Shaping a minibinder for a TrmB-family protein

Hydrophobic side chains, a proline-rich loop and charged residues lie side by side at this site on the Transcription regulator TrmB N-terminal domain-containing protein. A binder has to cover the oily parts without stranding polar groups away from water. All structures here are models, and every verdict on binding comes from calculation rather than experiment.

Target sequence: MKELSNRQRAVELLQKLGLKEYEAKCFVALWRLPKGTAKEISETSDVPRTRVYDAIQVLEAKGFVEVQHSNPQQFRAVSVDEAAETLRQKYESRTETLIEAIEDIEPAASDADEEVTHEVWSLSGGSAIANRTQQLIDSANQEIIFVVAREDALTEELLEYLRTVQQTGISILIGAVDEPLRSRVQNELPDVRTFVSGLEWLNGSPPNQSDEVTISLLLLVDQNTILVSSIHEKNNNESEKERAVFGRGFDNGLVVIVRRLMATGLQSTDDS

Starting binder, 77 residues: GQVVETFEQGDDLVALFFDDDDGDGFFMFLRYNLKTKKPQLLFFDDVDDFIDFLEEQDDLRDNPIFRRFLRQVRRLR

Co-folded model of the target and the binder:
Amino acid sequence: MKELSNRQRAVELLQKLGLKEYEAKCFVALWRLPKGTAKEISETSDVPRTRVYDAIQVLEAKGFVEVQHSNPQQFRAVSVDEAAETLRQKYESRTETLIEAIEDIEPAASDADEEVTHEVWSLSGGSAIANRTQQLIDSANQEIIFVVAREDALTEELLEYLRTVQQTGISILIGAVDEPLRSRVQNELPDVRTFVSGLEWLNGSPPNQSDEVTISLLLLVDQNTILVSSIHEKNNNESEKERAVFGRGFDNGLVVIVRRLMATGLQSTDDS
Amino acid sequence: GQVVETFEQGDDLVALFFDDDDGDGFFMFLRYNLKTKKPQLLFFDDVDDFIDFLEEQDDLRDNPIFRRFLRQVRRLR
């Protein structure tokens, strides 16, 4: 039962990584065999035998299958680690080629320096939001105030960036919505000032909040840049939607409101 | 496009935001009371839910910035 579910999941993931359905089914079948003729692959994968040779040719060309030249021919999947590394190298190479192509594109002329101070933008997707969060932390010149509401917002990558930035002399203050989370942050970042935030609504619904979306983190950089992220859980496909609002400018109205909100949380934990 | 409005109403600081991306809308309501320290931060991905929520905010109904923003959101339907 669990093995069948894992096979279906592997086929689906391989398709997301660029294999066609029959190619993915043949590849998964070969991990089970682990060596077989086209007939045996057809029987194990439920791929029609007339289509197995074409699927195997694609897998061989991609470096996922090796061929023993016997009569009849036998095929074997490379190891999972080797296949995974081949996939990683392929996508890294594509990304490098894309970056090179983009760097040759001349940006449109603009007066962006004058117009940047009051922008508010939105961002969707957990990876994109994590990347933006790291960029903002890495760009800080004076201080970072960071409030986390969820343990999964504290990735090892984020913690490593915070350790690195702290060593440059940047002031870092991290609030957590509860004591267990604060204690974990303090253990990972011993030299960073931490507190339990006075923002109880980040940990759950105050009685007057409507239906909600869980806030994941609040970030304020250099008193002039904010990021606020949320996660919206939908039961229909089990994917969480993560959304964020990013704002820049000391006098930007959204930045002003978030800055005051975070200062209130600090006062509830400090005596100053 | 993106629209943001911020204003004060009594002791409340209010921010309203939407980003209309080809029917995949993204909406935010932020309200913070300076006296009670009571925050309200909500995100929506459905314009009708956002409009229903905004129309329930009785004390904001007569604020001209709020009314302008609500008119813009209603045009997204």

Each design is compared with the reference, the best design so far, which is initially the starting binder.

Q: What does the Y32K mutation do?

A: It is predicted to weaken binding greatly. The binder's Tyr32 lies against target Leu261 and Thr264 and hydrogen-bonds to the latter. With lysine, no reliable complex emerges, perhaps because a flexible, charged chain cannot replace a ring on this helical surface.

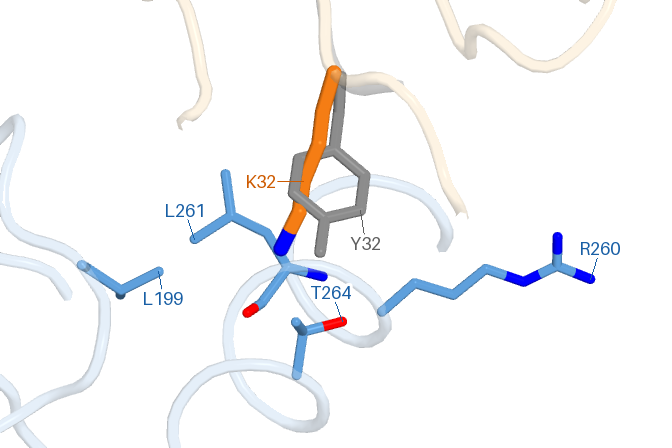
Y32K laid onto the earlier pose near Arg260, Leu261 and Thr264, with the old side chain gray, the new one orange and target residues blue. Throughout, dashed lines are the polar contacts of just the one model drawn; a bond that most other predictions lack is treated as absent in the text.

Q: How does Q2W fare in the binder's first strand?

A: The calculation disfavors it. Gln2 rests against target Trp121, whereas the tryptophan design has no dependable binding pose. The larger side chain may be hard to accommodate here.

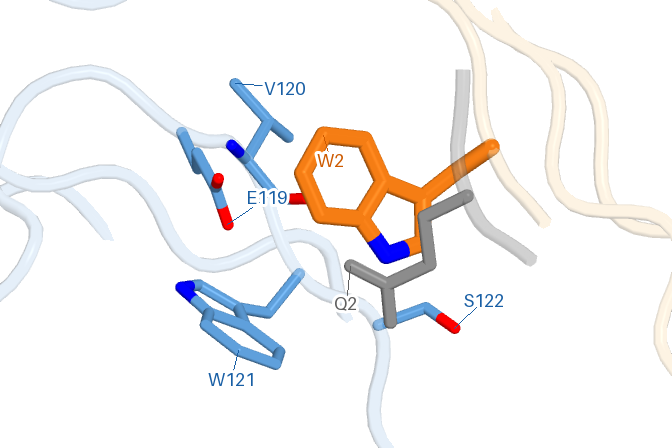
Q2W beside target Val120, Trp121 and Ser122.

Q: What comes of L42I in the fourth strand?

A: Predicted binding hardly moves. Leu42 has no consistent contact with the target, while isoleucine reaches target Pro206, and binder Asp24 gains a backbone hydrogen bond with target Arg243. These additions bring no clear benefit, so the reference stays.

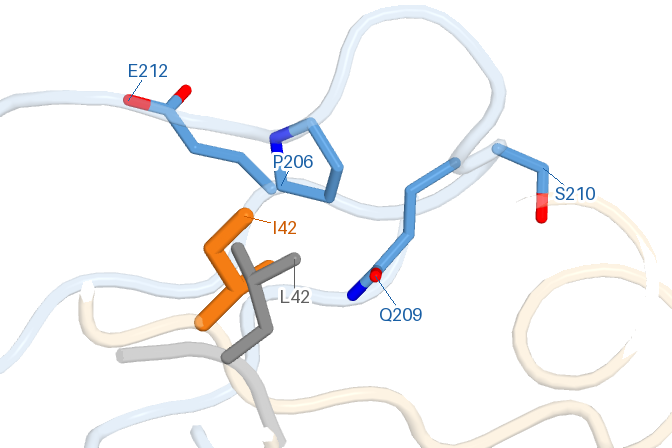
L42I near target Pro206, Gln209 and Ser210.

Q: And next door, with F43Y?

A: The modelled interaction gets much weaker. Binder Phe43 nestles among target Val213, Val228 and Ser230, and the tyrosine design cannot be placed with confidence. The added hydroxyl probably lacks room or a hydrogen-bonding partner in this largely nonpolar spot.

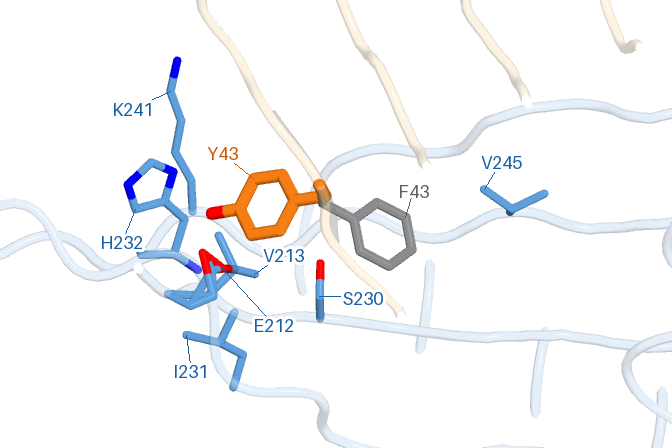
F43Y laid onto the earlier pose near target Val213, Ser230, His232 and Val245.

Q: What happens with L42F?

A: It is predicted to boost binding substantially. Where leucine made no lasting contact, phenylalanine lies against target Ser205 and Pro206, and binder Phe53 now meets Pro206 too. Aromatic faces stack well on proline rings, which may explain the gain. This design becomes the reference.

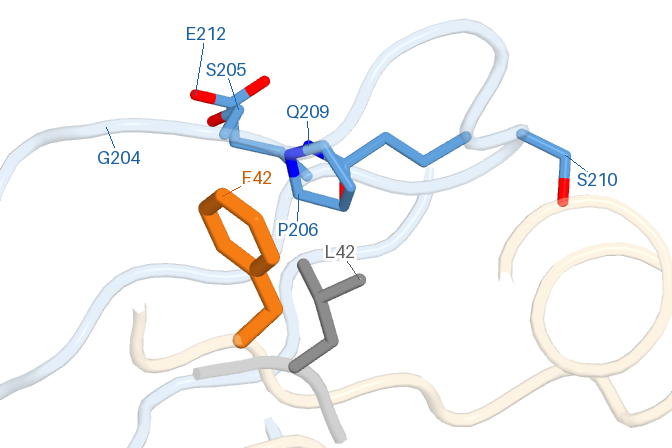
L42F by target Gly204, Ser205 and Pro206.

Q: How does V14A compare?

A: This mutation is predicted to diminish binding. Both valine and alanine only graze target Ile257, so the contacts do not explain the loss. Alanine's lower preference for strands could play a part.

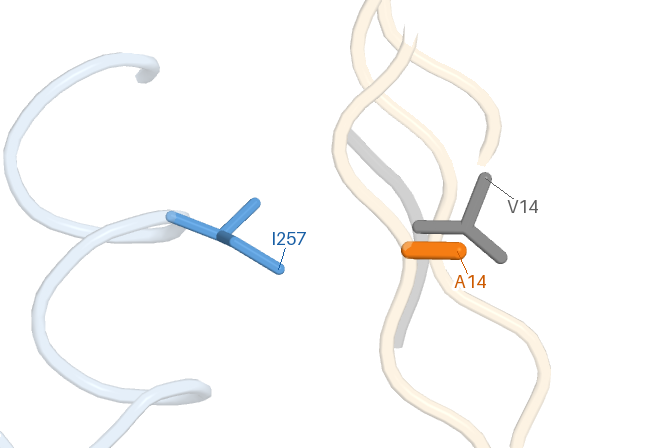
V14A near target Ile257.

Q: What is the effect of Q2T?

A: The modelled interaction gets stronger. Instead of leaning on target Trp121 as glutamine did, Thr2 hydrogen-bonds to the backbone of target Val120. Farther away, binder Glu56 gains a hydrogen bond to target Asn208. A short, strand-friendly side chain with a hydroxyl seems suited to this position. The reference now carries both L42F and Q2T.

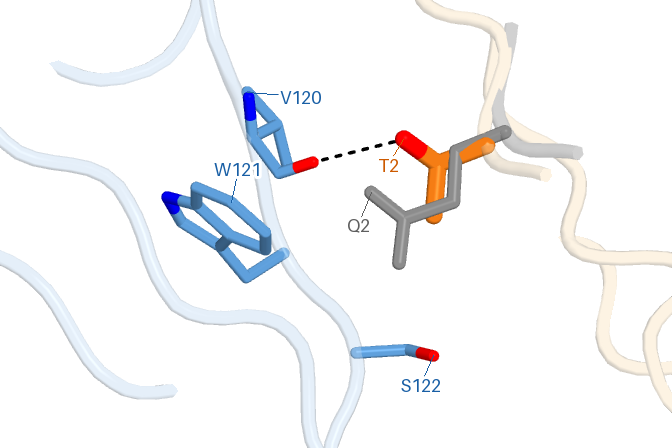
Q2T alongside target Val120, Trp121 and Ser122.

Q: Where does L13S leave the design?

A: Binding is predicted to weaken. Serine keeps leucine's contact with target Ile257 and adds a hydrogen bond to target Arg260. Binder Glu8 also forms a salt bridge with Arg260, and binder Lys37 hydrogen-bonds to target Gln267. However, binder Met28 loses target Leu254, and binder Phe53 loses target Pro206. The new polar links apparently cannot make up for reduced hydrophobic packing.

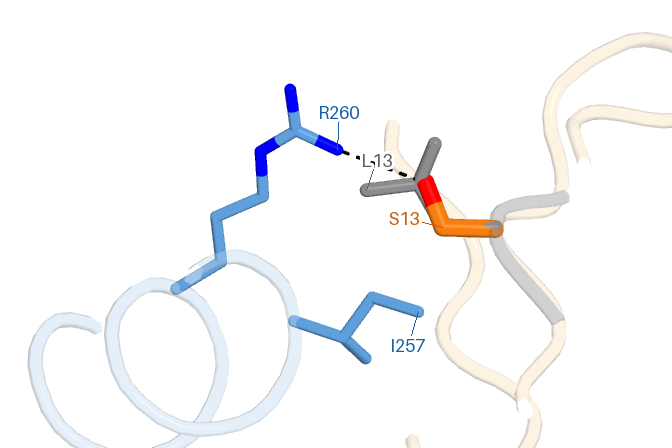
L13S next to target Ile257 and Arg260.

Q: What about D49N, in the binder's first helix?

A: The calculation sees little difference. Asp49 hydrogen-bonds to both the backbone and side chain of target Ser210, while asparagine merely brushes the loop from Asn208 to Ser210. The bond from binder Glu56 to target Asn208 also goes. These bonds may be worth little because water competes for them. The reference keeps Asp49.

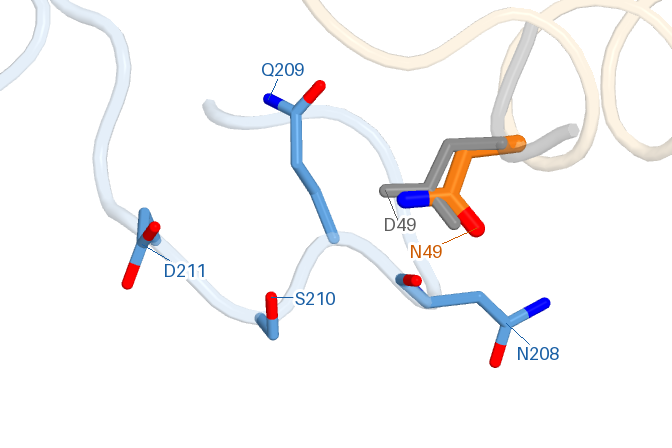
D49N by target Asn208, Gln209, Ser210 and Asp211.

Q: How does the loop mutation L34T turn out?

A: Predicted binding is about level. Binder Leu34 rests on target Arg260, which the shorter threonine scarcely reaches, and binder Glu56 again loses its bond to target Asn208. Neither contact appears essential, and the mutation is not carried forward.

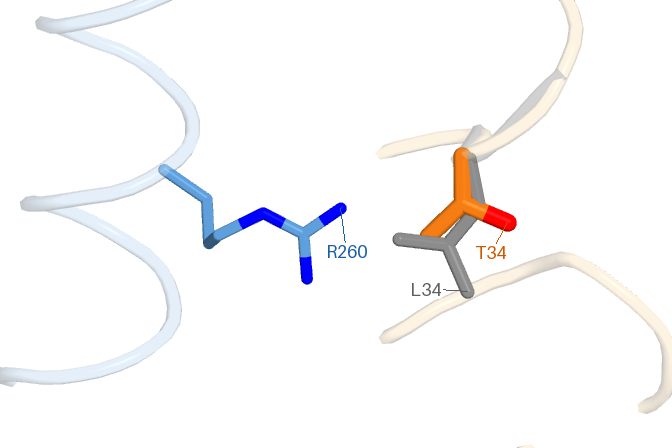
L34T near target Arg260.

Q: What does V14I do?

A: The modelled interaction is essentially unchanged. Isoleucine, another branched residue suited to strands, skims target Ile257 just as valine does. Val14 stays.

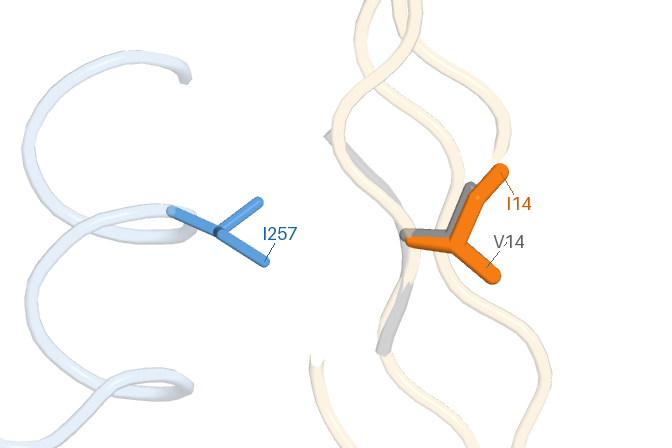
V14I beside target Ile257.

Q: What follows from F17R in the second strand?

A: It is strongly disfavored by the calculation. Binder Phe17 covers target Val120 and Val245, and with arginine the model finds no trustworthy arrangement. Burying a charge against valines is a likely cause.

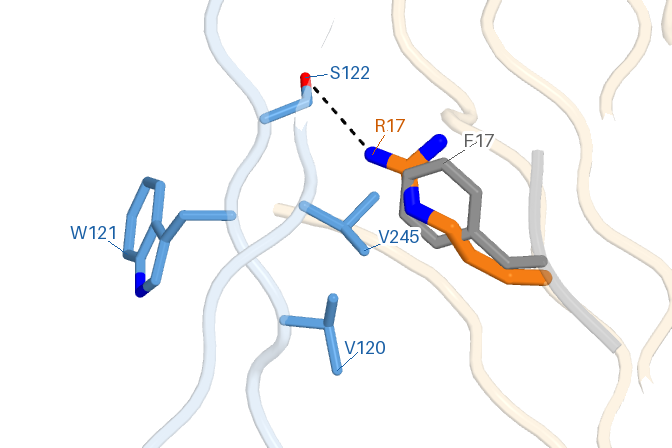
F17R among target Val120, Trp121, Ser122 and Val245.

Q: How does V14M fare?

A: Binding is predicted to stay much the same. Despite its length, methionine gets no more purchase on target Ile257 than valine, which is retained. Taken with alanine and isoleucine, this suggests the position needs some hydrophobic bulk but no exact shape.

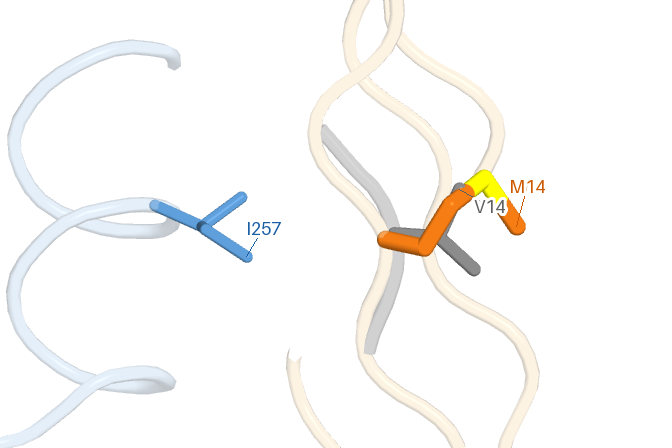
V14M close to target Ile257.

Q: What happens when F42L is made in the current reference?

A: The modelled interaction gets far weaker. Leucine touches target Pro206 but gives up phenylalanine's contact with Ser205. Binder Phe44 also loses Pro206, and binder Phe53 loses both Pro206 and Pro207. The ring at position 42 thus seems to hold a whole aromatic cluster against the loop, and it stays.

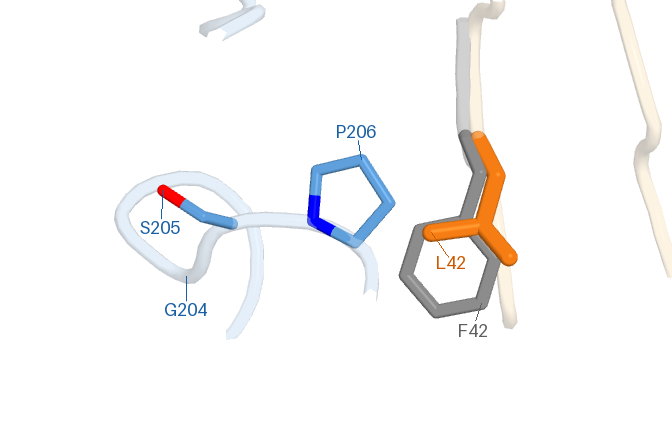
F42L at target Gly204, Ser205 and Pro206.

Q: What is the result of D45H?

A: The calculation has no clear preference. Binder Asp45 touches target His232 but sits near the similarly charged Asp211. Histidine removes that repulsion and contacts target Val213, His232 and Arg243. Binder Asp19 gains a salt bridge with Arg243, while binder Phe26 loses His232. The changes may offset one another, and Asp45 remains.

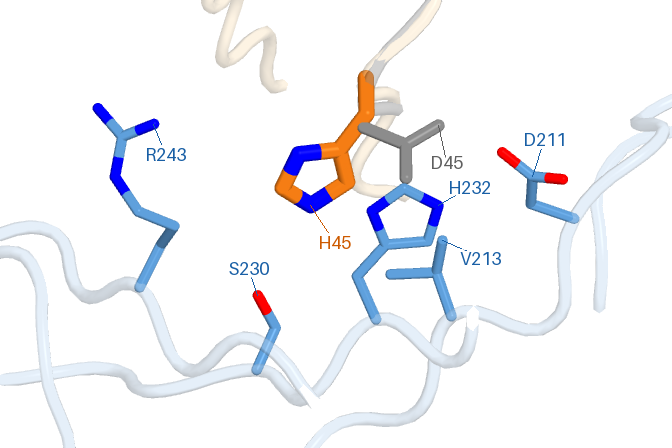
D45H amid target Asp211, Val213, His232 and Arg243.

Q: What does E56Y do?

A: It leaves predicted binding roughly where it was. Binder Glu56 hydrogen-bonds to target Asn208, whereas tyrosine finds no stable partner on the target. That bond again looks dispensable, and the reference is unchanged.

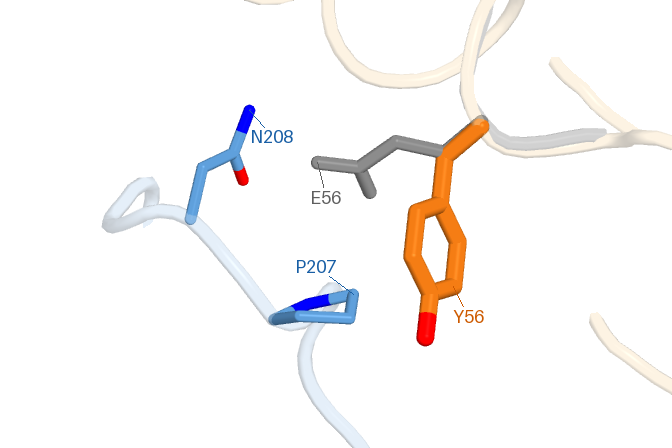
E56Y near target Pro207 and Asn208.

The best design overall carries Q2T and L42F. It has a confidently modelled interface and is predicted to bind far more strongly than the starting binder.

Final sequence: GTVVETFEQGDDLVALFFDDDDGDGFFMFLRYNLKTKKPQLFFFDDVDDFIDFLEEQDDLRDNPIFRRFLRQVRRLR

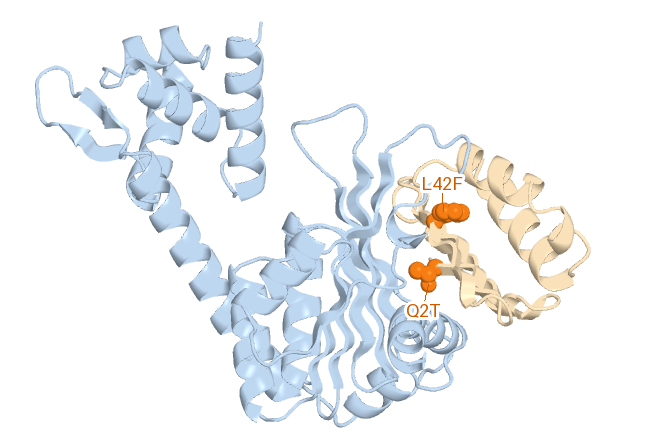
The final complex, with the target pale blue, the binder pale orange and the side chains that differ from the start as orange spheres.

For this target, the predictions favor a binder sheet rich in aromatic and hydrophobic side chains. Phe17 covers target Val120 and Val245, while Phe43 fits against target Ile215, Val228, Ser230 and Val245. Tyr32 and Leu13 meet the target helix at Leu261 and Ile257, respectively. Binder Phe26, Met28, Leu30, Pro39 and Leu41 extend this surface, though they are not tested by mutation.

At the target's proline-rich loop, the predictions favor phenylalanine over leucine or isoleucine at binder position 42, supported by Phe44 and Phe53. Position 2 does best with a small threonine that can bond to the target backbone. Position 14 accepts valine, isoleucine or methionine, and positions 34, 45, 49 and 56 tolerate the substitutions tried.

The calculations argue against a positive charge at binder position 17 or 32, a ring hydroxyl at 43, tryptophan at 2 and alanine at 14, and against trading Leu13's hydrophobic bulk for extra polar contacts.